# An antibody Fv against a phage tail assembly chaperone

The binder covered a largely polar surface formed by two helical stretches and the loop following the second. The helices presented glutamine, arginine and lysine side chains alongside a few aromatic rings, while the loop offered backbone groups and an aspartate. This surface belonged to a tail assembly chaperone from an unclassified Caudoviricetes phage, and the sequence used may represent one domain of the protein.

Target sequence: MAKTFATFELADGTVHTDVRITLQDKLQHERTARAKNWDIEKEAFRTTAFWAWHAGKREGLHDLTWEQFEETAVDAAVYSPEEDDEEPGSAEGLAQS

Starting Fv: VH: DVQLKQSGPGLVQPSQSLSITCTVSGFSLTLYGVHWVRQSPGKGLEWLGVIRASGKTSYNAAFISRLTISKDNSKSQVFFKMNSLQANDTGIYYCGRESHSSAILYWGQGTSVTVSS VL: DIQMTQTTSSLSASLGDRVTISCRASQDIGGYLNWYQQKPDGTVKLLIYYAKNLASGVPSRFSGSGSGTDYSLTISNLEQEDIATYFCQQSFGSRATFGGGTKLEIK

All structures and changes in binding described here were computed, and none was measured. Binder residues carry HC for the heavy chain or LC for the light chain, numbered sequentially along each rather than by an antibody scheme. Residues without either label belong to the target. Each candidate was made from, and compared with, the best design up to that point, called the template.

## The heavy-chain loops

With HC p.Arg52Tyr applied, predicted binding to the target was greatly reduced. In the template, this CDR-H2 arginine hydrogen-bonded to the backbone of Arg58 and lay against Glu59 and Gly60, where the second helix gave way to the loop. The tyrosine candidate could not be placed reliably on the target. Helix ends expose backbone carbonyls that suit a long, positively charged hydrogen-bond donor, and a stiff, neutral ring was probably a poor substitute. The starting design remained the template.

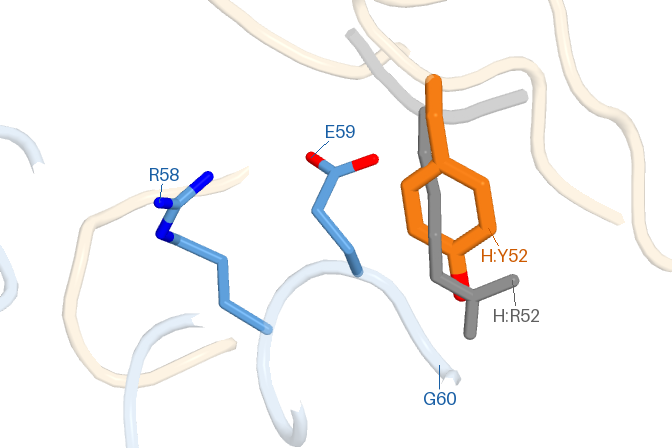
HC p.Arg52Tyr, laid onto the template's pose beside target Arg58, Glu59 and Gly60, with the old side chain in gray, the new one in orange and target residues in blue. Throughout, dashed lines are the polar contacts of just the one model drawn; a bond that most other predictions lack is treated as absent in the text.

Under HC p.Tyr32Trp, modelled binding was impaired. The CDR-H1 tyrosine only grazed Gln24, and the larger indole did no more. Elsewhere, HC Arg52 gained a hydrogen bond to the Glu59 backbone and HC His100 settled against Gln24, but LC Tyr49 lost its packing on Arg31 and LC Tyr50 its hydrogen bond to Thr32. The extra bulk may have shifted the Fv at the light chain's expense. The mutation was not kept.

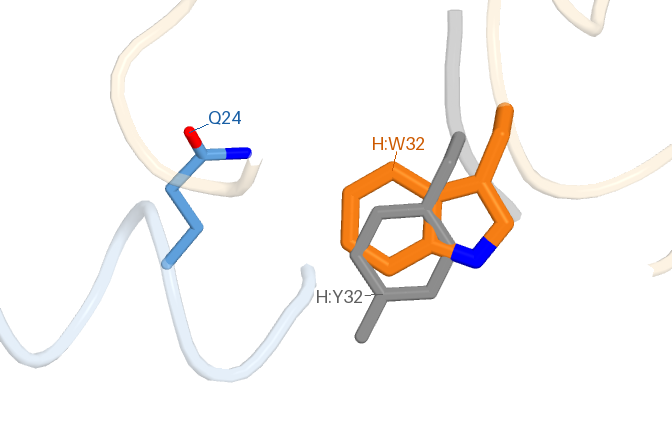
HC p.Tyr32Trp next to target Gln24.

After HC p.Leu31Phe, the binder showed a predicted loss in affinity relative to the template. Leucine and phenylalanine alike made only marginal contact with Arg20, so the ring found no real stacking partner in that arginine. LC Tyr50 picked up a hydrogen bond to Gln28 and LC Phe92 packed against Asp63, while HC Lys56 came away from Gly60 and LC Tyr49 from Arg31. Any cost seemed to be indirect, and the leucine stayed.

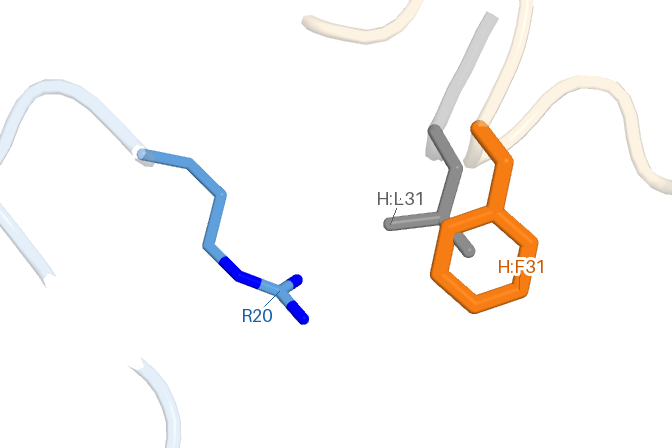
HC p.Leu31Phe next to target Arg20.

The pair HC p.Tyr32Thr + HC p.His100Trp made the binder bind worse in the prediction. Threonine gave up the tyrosine's faint contact with Gln24 and had no lasting partner on the target. In CDR-H3, the histidine had skimmed Gln24, Leu27 and Arg31, whereas tryptophan packed against Leu27. An indole on a leucine is a reasonable hydrophobic match, so the contacts did not readily explain the decline. Neither mutation could be blamed separately, and both were dropped.

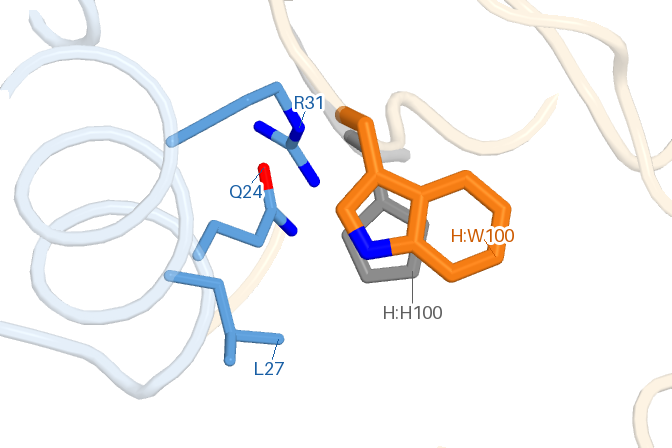
HC p.His100Trp among target Gln24, Leu27 and Arg31.

## The light chain over the helices

With HC p.Leu31Met + LC p.Tyr50Pro applied, binding was expected to be much weaker, and no dependable complex emerged. HC Leu31 had been peripheral, just reaching Arg20. LC Tyr50 in CDR-L2, by contrast, had rested on Gln28 and Arg31 and hydrogen-bonded to Thr32. Proline offers neither an aromatic face nor a hydroxyl, and it constrains the backbone. That made it the likelier cause, although the methionine was never tested alone. The template was unchanged.

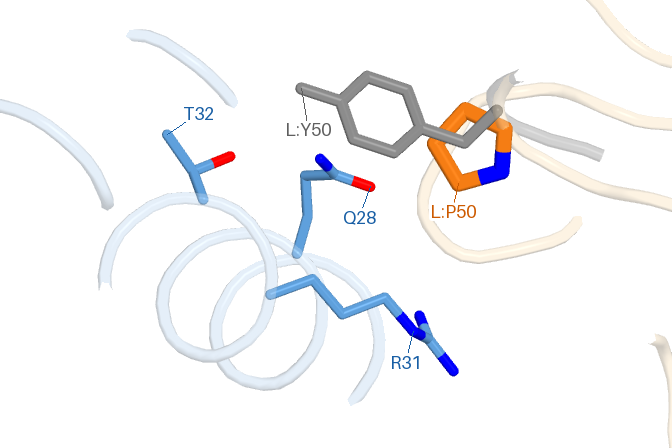
LC p.Tyr50Pro facing target Gln28, Arg31 and Thr32.

Under HC p.Tyr32Arg + LC p.Tyr32Gln, computed binding was severely impaired. The two tyrosines had played different roles: the HC one scarcely met Gln24, while the LC one, in CDR-L1, bridged the helices by packing against Gln28, Trp53, His54 and Lys57. The candidate's position on the target was too uncertain for new contacts to be assigned. A flexible amide would plausibly fill that space less well than a flat ring, but the added arginine could also have contributed. Neither mutation was retained.

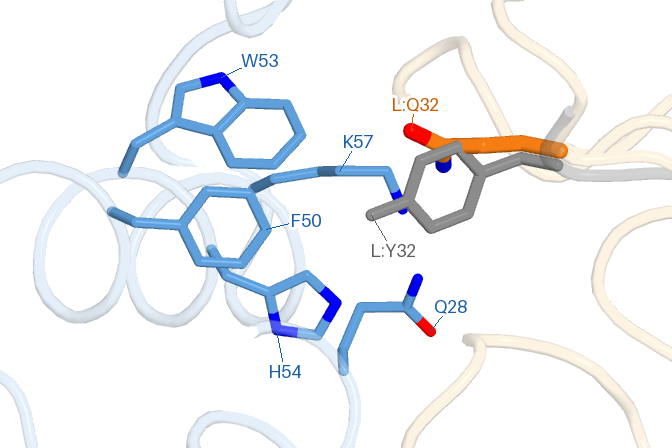
LC p.Tyr32Gln, laid onto the template's pose among target Gln28, Phe50, Trp53, His54 and Lys57.

## Around Lys57 and the adjoining loop

After LC p.Phe92Leu, the binder showed a predicted gain in affinity over the template. The CDR-L3 phenylalanine had packed against Thr65. Leucine kept that contact and added packing against Lys57, while HC Ser102 gained a hydrogen bond to the same lysine. A lysine has a hydrocarbon stem beneath its charged tip, and the smaller, branched leucine probably fitted alongside it more easily than the ring had. This candidate became the template.

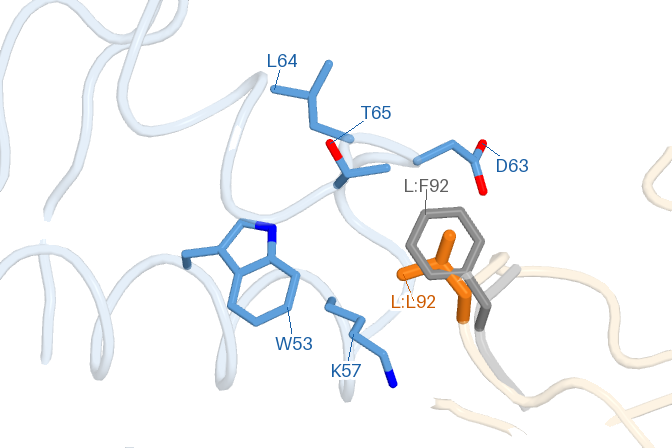
LC p.Phe92Leu with target Trp53, Lys57, Asp63, Leu64 and Thr65.

HC p.Arg52Thr made the binder bind far worse in the model. In the new template, the arginine hydrogen-bonded to the backbone of both Arg58 and Glu59 and packed against Glu59 and Gly60. With threonine, no convincing binding arrangement was found. Since a large aromatic residue and a small polar one had both fared badly here, the position appeared to depend on arginine's combination of reach, charge and hydrogen-bond donors. The arginine was retained.

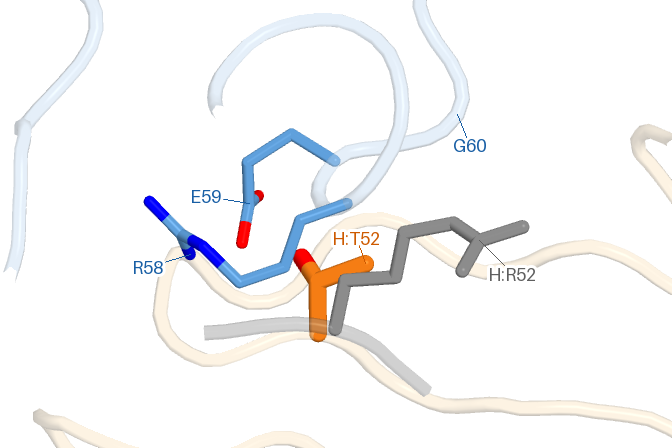
HC p.Arg52Thr, laid onto the template's pose beside target Arg58, Glu59 and Gly60.

With LC p.Tyr50Phe + LC p.Ser91Tyr applied, predicted binding fell sharply. Phenylalanine packed against Arg31, Thr32 and Ala35, but lacked the tyrosine's hydrogen bond to Thr32 and its packing on Gln28. LC Tyr91 preserved the serine's backbone hydrogen bond to Lys57 and added one to Gln28. New hydrogen bonds also joined HC Ser102 to Gln24 and LC Tyr32 to Thr32, and LC Leu92 packed against Trp53.

CDR-H2 loosened, however. HC Arg52 stopped packing on Gly60, HC Ser54 lost its backbone hydrogen bond to Glu59, and HC Lys56 lost its hydrogen bond to the Gly60 backbone. This suggested a shifted fit in which the new contacts did not repay the lost ones. The two mutations could not be separated, and neither went forward.

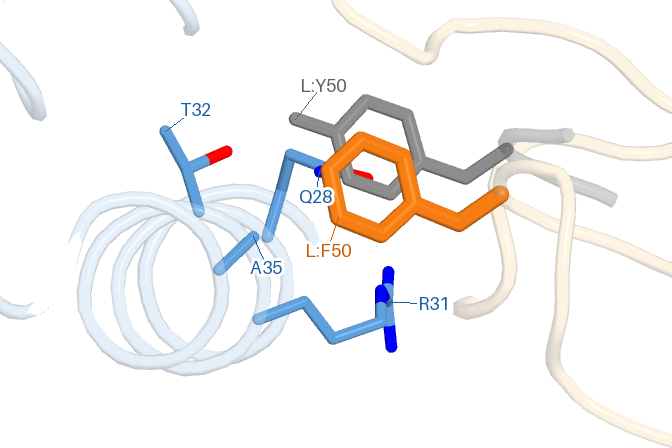
LC p.Tyr50Phe against target Gln28, Arg31, Thr32 and Ala35.

## The Arg31 face and the Asp63 side

Under HC p.Ser99Glu + LC p.Asn53Trp, modelled binding was improved. Glutamate in CDR-H3 stayed as loosely associated with Gln24 as serine had been. In CDR-L2, asparagine had only brushed Arg31, whereas tryptophan packed against it, joining LC Tyr49 and LC Tyr50. Aromatic faces suit arginine's flat, positively charged end, which offered one plausible explanation.

HC Ser101 also traded its hydrogen bond to Gln28 for packing and hydrogen bonding with His54 and a backbone hydrogen bond to Lys57. HC Ser102 lost its bond to Lys57, and LC Tyr32 no longer packed against His54. The gain could be credited only to the pair, and both mutations entered the template.

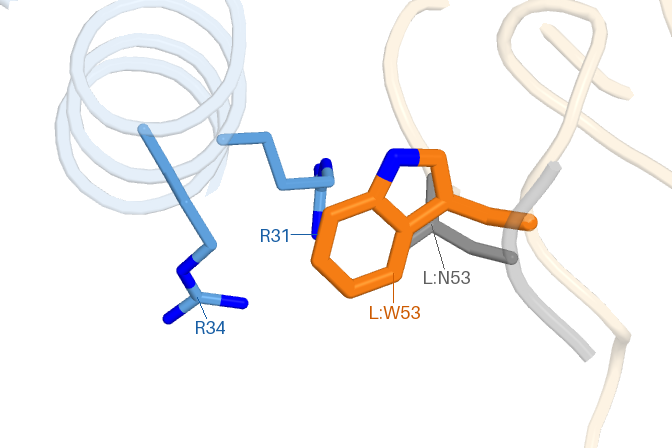
LC p.Asn53Trp beside target Arg31 and Arg34.

After HC p.Tyr32Trp + LC p.Ser94Thr, the computed affinity was lower than the template's. The tryptophan again made little contact with Gln24. In CDR-L3, threonine kept the serine's backbone and side-chain hydrogen bonds to Asp63 but lost its packing against Gly60. LC Tyr32 regained His54 while losing a hydrogen bond to Gln28, and HC Ala53 lost a backbone hydrogen bond to Glu59. Because the tryptophan had already been unfavorable alone, the threonine's own effect remained unclear. The pair was set aside.

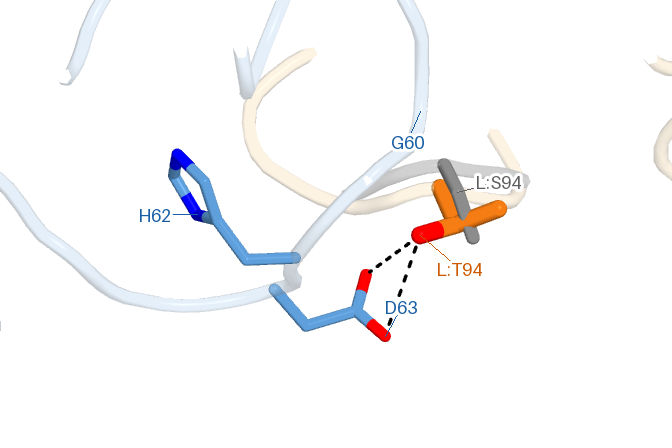
LC p.Ser94Thr with target Gly60, His62 and Asp63.

LC p.Tyr50Trp was predicted to make the binder bind much worse. The tyrosine's packing on Gln28 and Arg31 and its hydrogen bond to Thr32 gave way to a complex that could not be modelled with confidence. Aromatic character alone was apparently insufficient. The proline, phenylalanine and tryptophan candidates all lacked the phenolic hydroxyl, which pointed to a need for tyrosine's particular shape and bonding, though only tryptophan was tested singly. The tyrosine stayed.

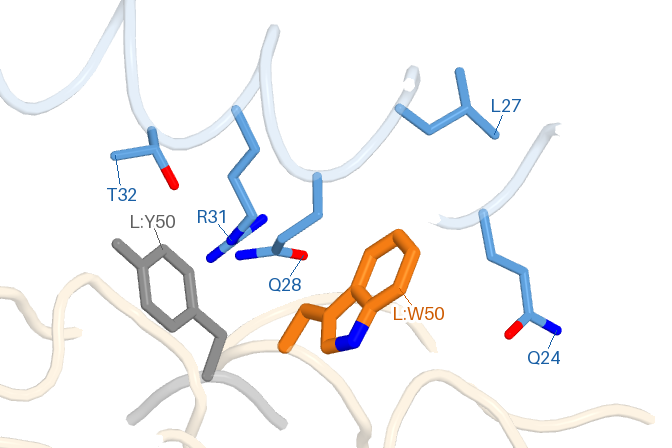
LC p.Tyr50Trp facing target Gln24, Leu27, Gln28, Arg31 and Thr32.

## Flanking positions

With LC p.Asp28Glu applied, expected binding was greatly reduced. The CDR-L1 aspartate had hardly reached Thr65, yet lengthening it by one methylene, with no change in charge, left the candidate without a reliable placement. The contacts did not account for so large an effect, and the template kept its aspartate.

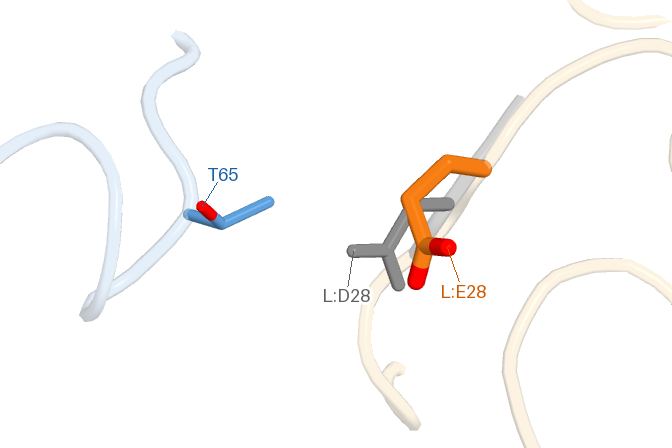
LC p.Asp28Glu, laid onto the template's pose near target Thr65.

Under HC p.Ser102Arg, predicted binding was heavily impaired. The CDR-H3 serine had sat in light contact with Lys57 and Arg58, and the arginine candidate yielded no trustworthy complex. A long, positive side chain next to two basic residues could have caused both crowding and repulsion. The mutation was discarded.

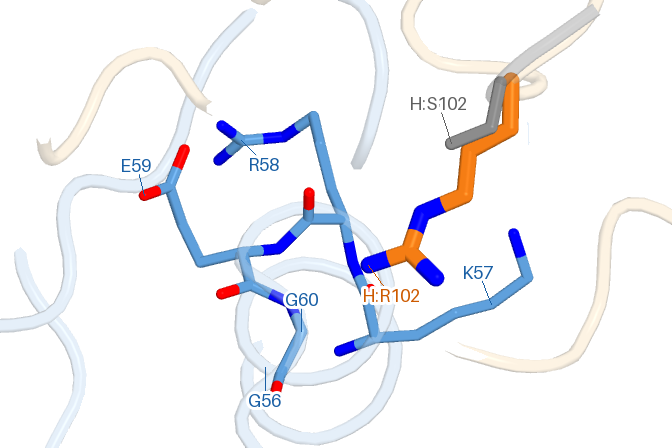
HC p.Ser102Arg, laid onto the template's pose along target Gly56, Lys57, Arg58, Glu59 and Gly60.

After LC p.Tyr49Arg, the binder showed a large predicted loss in affinity. This framework tyrosine had packed against Arg31, and without it the Fv's position became uncertain. The mutation presumably removed a favorable aromatic face and put a like charge beside the target's arginine. It was not carried forward.

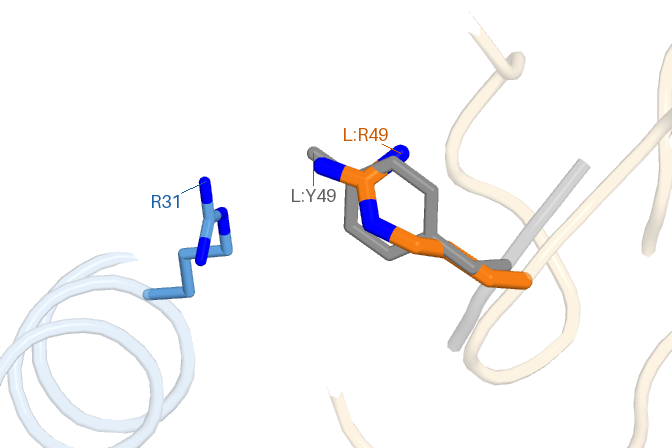
LC p.Tyr49Arg next to target Arg31.

## The interface as a whole

The best design carried HC p.Ser99Glu + LC p.Asn53Trp + LC p.Phe92Leu. It was predicted to bind far better than the starting Fv, with moderate confidence in the modelled interface.

Final Fv: VH: DVQLKQSGPGLVQPSQSLSITCTVSGFSLTLYGVHWVRQSPGKGLEWLGVIRASGKTSYNAAFISRLTISKDNSKSQVFFKMNSLQANDTGIYYCGREEHSSAILYWGQGTSVTVSS VL: DIQMTQTTSSLSASLGDRVTISCRASQDIGGYLNWYQQKPDGTVKLLIYYAKWLASGVPSRFSGSGSGTDYSLTISNLEQEDIATYFCQQSLGSRATFGGGTKLEIK

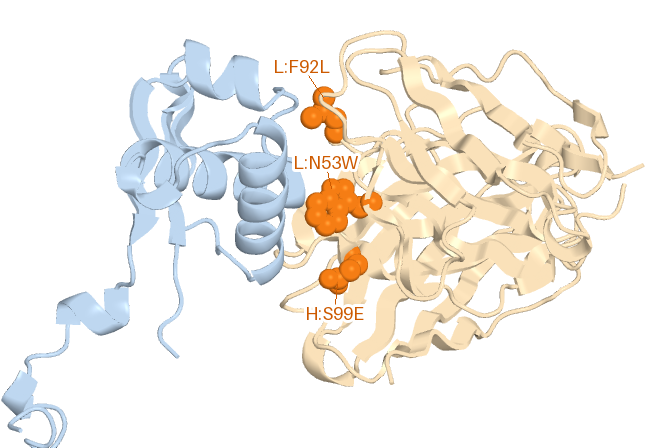
The whole final complex, with the target in pale blue, the binder in pale orange and the side chains that differ from the start as orange spheres.

On the first helix, the predictions favored aromatic faces around Arg31: LC Tyr49, LC Tyr50 with its hydrogen bond to Thr32, and LC Trp53, whose benefit was seen only together with HC Glu99. Between the helices, the favored design kept the LC Tyr32 ring against Gln28, Trp53 and Lys57. Around Lys57, leucine was preferred to phenylalanine at LC 92, with the small serines HC Ser101 and LC Ser91 supplying hydrogen bonds. At the helix end, the predictions favored arginine at HC 52 for the Arg58 backbone, while HC Ala53 and HC Ser54 engaged Glu59 and LC Ser94 bonded to Asp63.

The predictions argued against replacing HC Arg52 or LC Tyr50, against placing arginine beside Arg31 or the Lys57 and Arg58 pair, and against larger side chains at HC 31, HC 32 and LC 28, where little contact with the target did not mean freedom to mutate.